Target, the tRNA threonylcarbamoyladenosine biosynthesis protein TsaE from a Chloroflexota bacterium: MERRSFVTTSPSATEALARRMGERLMPGTVVALVGELGSGKTCFTRGLCAGIGVSRQQVRSPSFAFVNEYVGKLVVVHIDLYRIEGVEPALELGVLDYLERASAGVAIIEWADRIAPLASDAWLTVSFSVLASRKREIALSSSAERLRKVICELEP

Starting design, a 75-residue minibinder: GLRLRVPPGPGSYNLILVRKDKKKPPLVFKFRADDNPPDPDGSVLVEVPDVDDPDDYRARLIPPTGIALPVKLID

The site on TsaE is built from helices and neighboring loops. It offers nonpolar side chains, including L91, L96, L99 and L118, among the acidic E88, E92, D97 and E100. In the starting design, binder I16, V18 and P26 lie against target leucines, binder R60 pairs with target D97 and E100, and binder N14 and G66 supply hydrogen bonds.

All structures and outcomes here are computed predictions, untested by experiment. Each round makes its swaps on the baseline, the best design so far.

## Round 1: A68K

Q: What happens when A68K puts a lysine on the binder's sixth strand?

A: The design ranks far lower, and the swap is dropped. Binder A68 only grazes target L99 and E100. With lysine, the binder cannot be placed reliably, so there are no new contacts to read. One possibility is that the long side chain lacks room, despite the acid nearby.

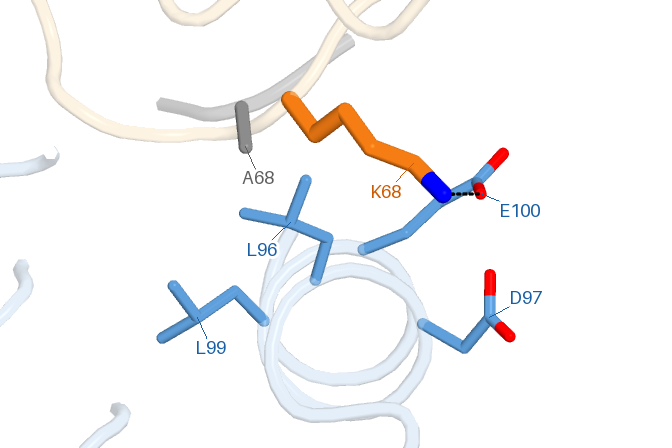
Binder swap A68K, with the old side chain in gray, the new one in orange, and target L96, D97, L99 and E100 in blue. Only one of the repeated predictions is pictured each time, with dashes for its possible hydrogen bonds; the text follows the consensus of the predictions, so the two can differ.

## Round 2: R58L

Q: How does R58L, trading charge for a nonpolar group on strand 5, fare?

A: It ranks about the same, and R58 stays. Neither side chain holds a steady target contact at this stage. A salt bridge appears between binder K22 and target E92, without a net benefit.

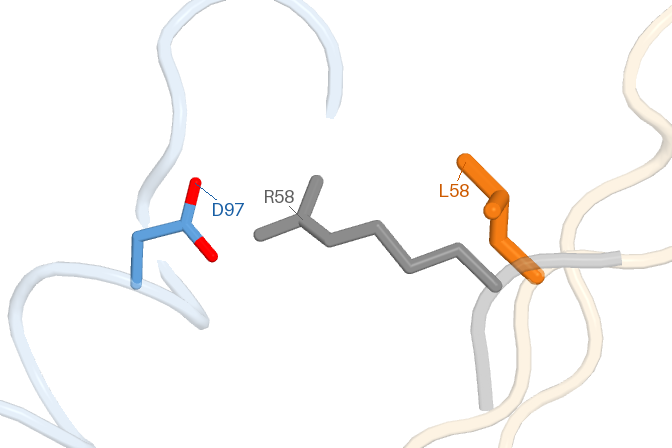
Binder swap R58L beside target D97.

## Round 3: R60F

Q: What does an aromatic ring on strand 5, R60F, do?

A: The modelled interface improves, and R60F enters the baseline. Binder R60 lies against target L96 and E100 and forms salt bridges with D97 and E100, while F60 keeps only the L96 contact. The ring plausibly covers that leucine better, and exposed salt bridges often contribute little because water competes for the charges.

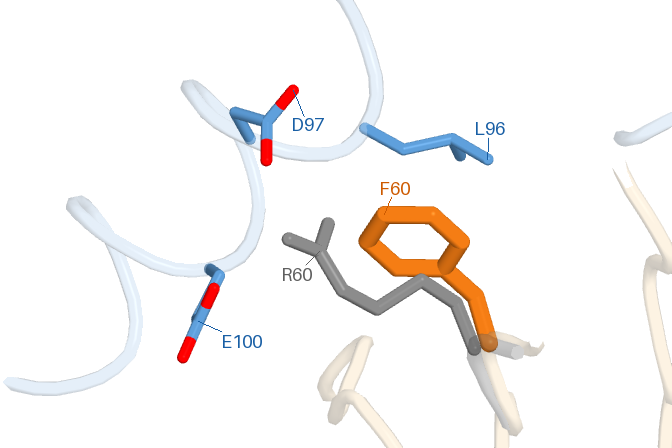
Binder swap R60F with target L96, D97 and E100.

## Round 4: N14S

Q: What follows when N14S shortens a polar side chain on strand 2?

A: The swap is predicted to impair binding and is discarded. Binder N14 hydrogen-bonds to the backbone of target L118 and A119, whereas serine, probably too short to reach, makes no lasting contact. Elsewhere, binder I62 meets target S120, and binder P26 loses target E88.

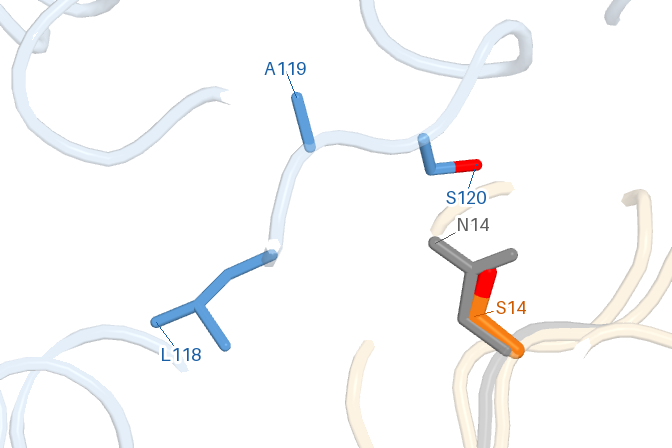
Binder swap N14S near target L118, A119 and S120.

## Round 5: A68T

Q: How does strand 6 take a threonine, A68T?

A: The design ranks far higher and becomes the baseline. Where alanine only skims target L99 and E100, T68 sits snugly against both, and binder I62 gains contact with target S120. Taken with A68K, this suggests a small space that alanine underfills, threonine fits and lysine overruns.

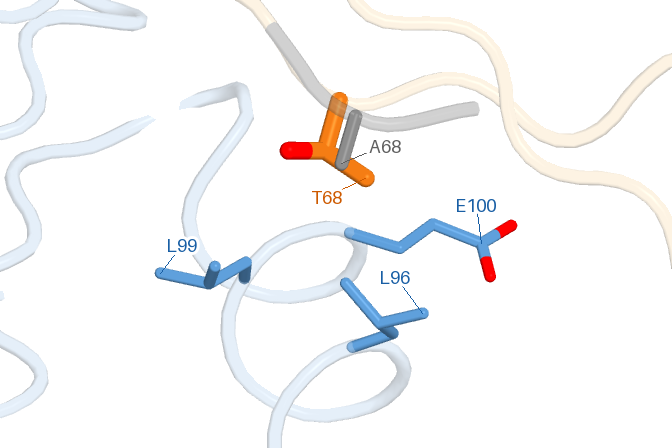
Binder swap A68T with target L96, L99 and E100.

## Round 6: I16T

Q: What is the effect of I16T, a smaller, more polar residue on strand 2?

A: The ranking is essentially unchanged, so I16 remains. Both residues rest against target L96 and L118, perhaps because threonine shares isoleucine's branched shape near the backbone. Binder F60 gains contact with target D97, while binder T65 stops packing against target R146.

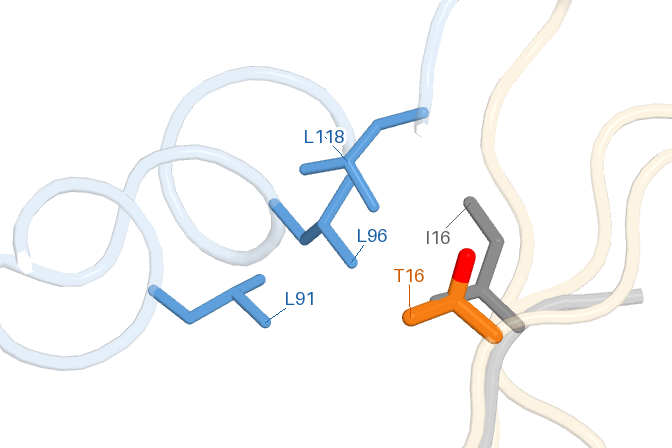
Binder swap I16T among target L91, L96 and L118.

## Round 7: P63T and P70K

Q: What comes of replacing prolines on strands 5 and 6 with P63T and P70K?

A: The pair is computed to be favorable, and both join the baseline. Binder K70 retains proline's contact with target E100 and adds a salt bridge to D97. Binder T63 brushes target S120 and A122, where proline brushes only A122. Binder F60 also gains target D97, while binder I62 eases away from target W123. Lysine is a natural match for this acidic patch, but neither swap is tried alone, so the credit cannot be assigned.

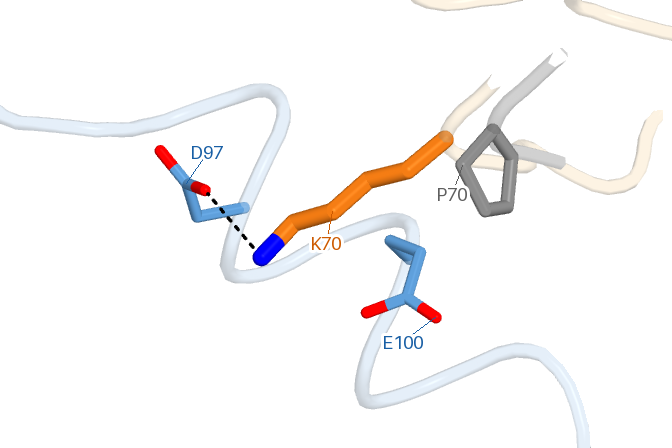
Binder swap P70K with target D97 and E100.

## Round 8: I62M and L69Y

Q: How do I62M on strand 5 and L69Y on strand 6 perform together?

A: The modelled interface deteriorates, and neither is kept. Binder I62 lightly touches target L118, S120 and W123, and methionine presses more closely on L118 and W123. Binder position 69 grazes target E100 either way. However, binder N14 loses its hydrogen bond to the backbone of target L118. That loss may outweigh the added packing, though the two swaps cannot be separated.

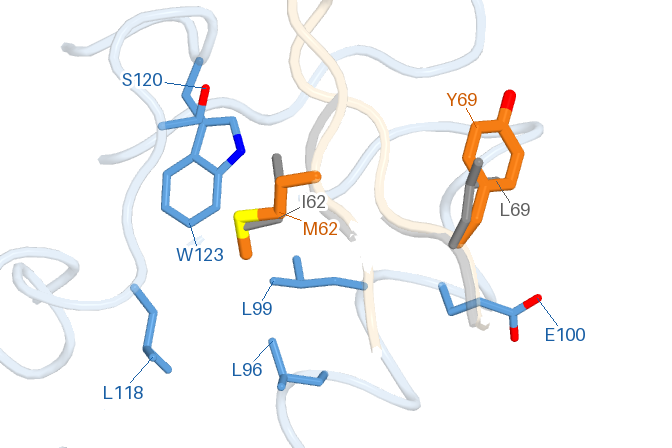
Binder swaps I62M and L69Y with target L96, L99, E100, L118, S120 and W123.

## Round 9: K23N

Q: What happens when K23N removes a charge from a binder loop?

A: The design ranks level with the baseline, which stands. Neither lysine nor asparagine engages the target steadily, which probably explains the indifference.

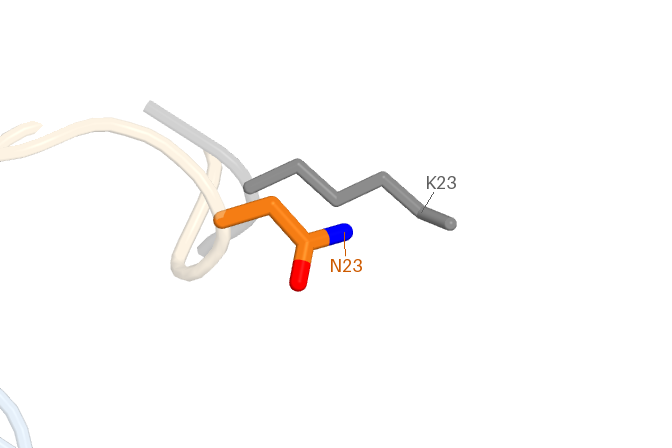
Binder swap K23N, with no target residue close enough to draw.

## Round 10: V18I and K23N

Q: What if V18I on strand 2 accompanies K23N?

A: Predicted binding stays about the same, and neither swap is adopted. Isoleucine meets target L91 just as valine does, and binder position 23 still has no steady partner.

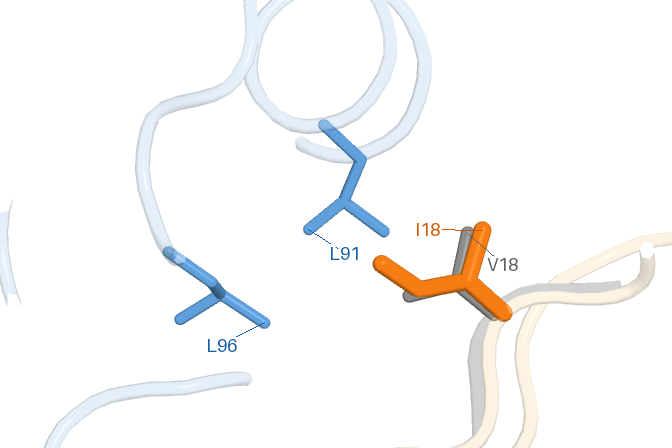
Binder swap V18I near target L91 and L96.

## Round 11: T65D

Q: How does an acid in a binder loop, T65D, affect the design?

A: It is computed to be neutral, so T65 stays. Both residues lie against target R146 and hydrogen-bond to it through their backbone, and the new charge forms no salt bridge. Around target W123, binder I62 gains packing while binder G66 loses its backbone hydrogen bond, changes that may offset each other.

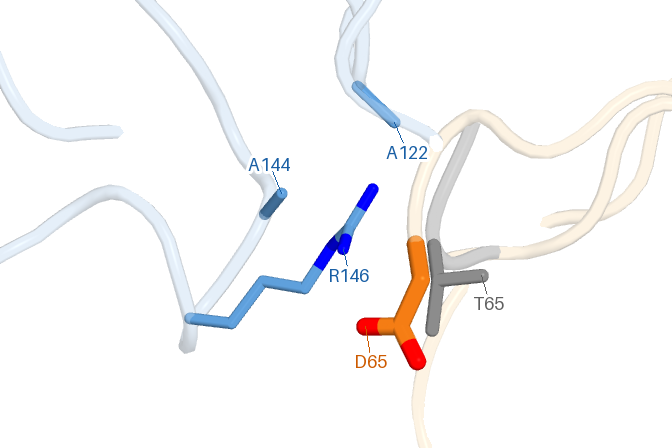
Binder swap T65D with target A122, A144 and R146.

## Round 12: V18I

Q: What does V18I do by itself?

A: The ranking holds steady, and the baseline keeps valine. Target L91 is the partner before and after, so the extra carbon appears to find nothing new to cover.

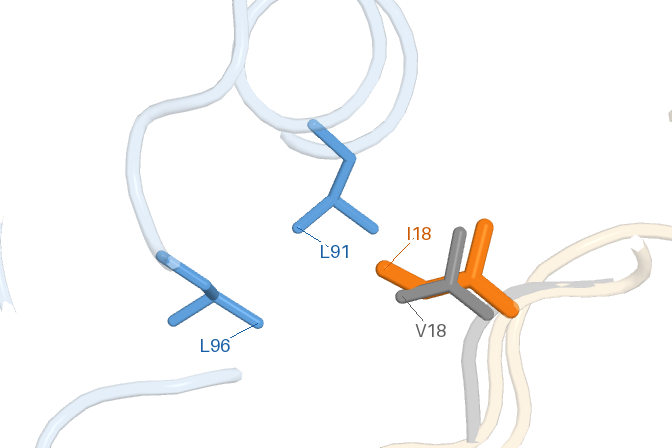
Binder swap V18I beside target L91 and L96.

## Round 13: R19D

Q: What results from reversing a charge on strand 2 with R19D?

A: The modelled interface is about as good as before, and the swap is left out. Neither residue has a stable target contact. Side chains alternate faces along a strand, so binder position 19 likely points away from the face that V18 presents.

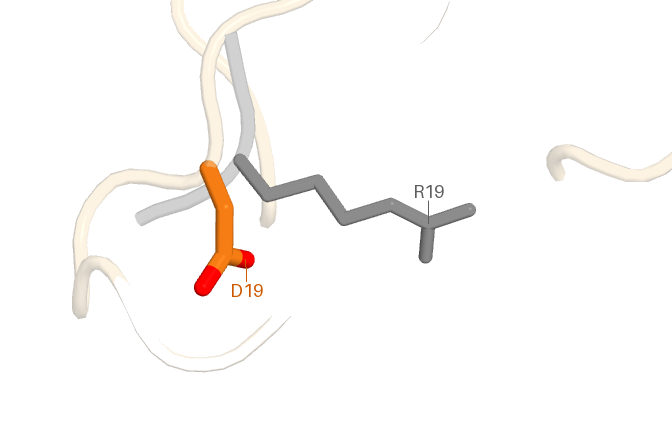
Binder swap R19D, with no target residue within drawing range.

## Round 14: L45E

Q: How does L45E, a charge in place of a nonpolar group on strand 4, turn out?

A: It ranks alongside the baseline and is not carried forward. Neither leucine nor glutamate contacts the target consistently, suggesting that this position lies outside the interface.

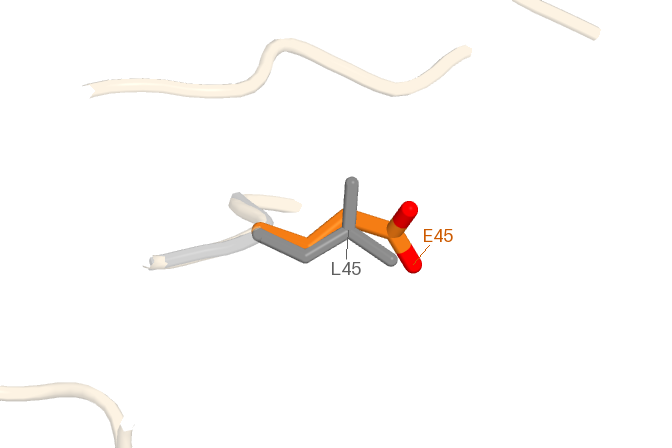
Binder swap L45E, with no target residue near enough to show.

## Round 15: L69R

Q: What does a positive charge on strand 6, L69R, bring?

A: Predicted binding is much the same, and L69 is retained. Like leucine, arginine only skims target E100, and no salt bridge forms. Binder I62 settles against target W123 without evident benefit. Opposite charges can sit near each other without pairing.

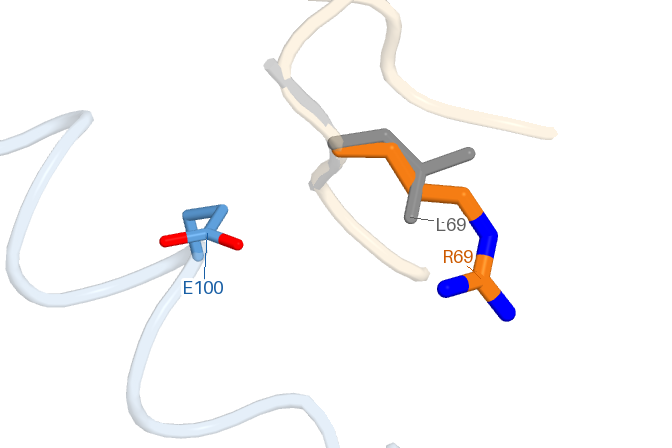
Binder swap L69R beside target E100.

## Round 16: I67T

Q: How does the design respond to a hydroxyl group on strand 6, I67T?

A: The swap is computed to be neutral, leaving the baseline as it is. Binder I67 rests on target G28, whereas threonine makes glancing contacts with G28, S103 and R146. Close packing at G28 therefore seems dispensable.

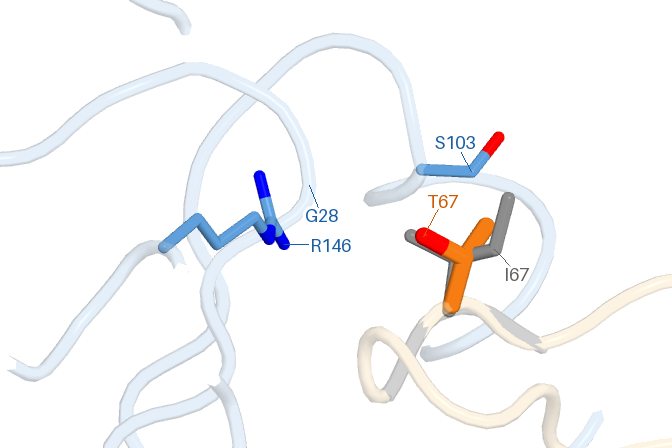
Binder swap I67T with target G28, S103 and R146.

## The final design

The overall best is the baseline from round 7, carrying R60F, P63T, A68T and P70K. It ranks far higher than the start, and its interface is predicted with confidence.

Final sequence: GLRLRVPPGPGSYNLILVRKDKKKPPLVFKFRADDNPPDPDGSVLVEVPDVDDPDDYRAFLITPTGITLKVKLID

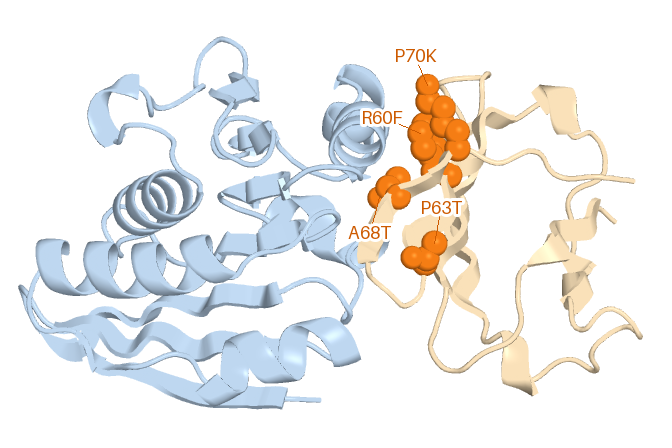
The whole final complex, with the target in pale blue, the binder in pale orange and the side chains that differ from the start as orange spheres.

## What this target wants

The predictions favor close-fitting, uncharged side chains over the target's leucines. The clearest cases are a compact threonine at binder position 68, against target L99 and E100, and phenylalanine rather than arginine at 60, against target L96. Branched residues at binder 16 and 18, together with P26, extend the cover to target L118 and L91, with threonine tolerated at 16 and isoleucine at 18.

Among polar contacts, the predictions favor asparagine at binder 14, reaching the backbone of target L118 and A119. Lysine at 70, paired with target D97, is favored in combination with T63. Binder R58 also pairs with D97 in the final model, although replacing it in the starting design is neutral. The backbone of binder 65 and 66 hydrogen-bonds to target R146 and W123, respectively.

The changes to avoid are lysine at 68, serine at 14 and the I62M and L69Y combination, the last two of which disturb the hydrogen bonding at binder position 14. The single swaps tried at binder 19, 23, 45, 65, 67 and 69 offer no predicted gain.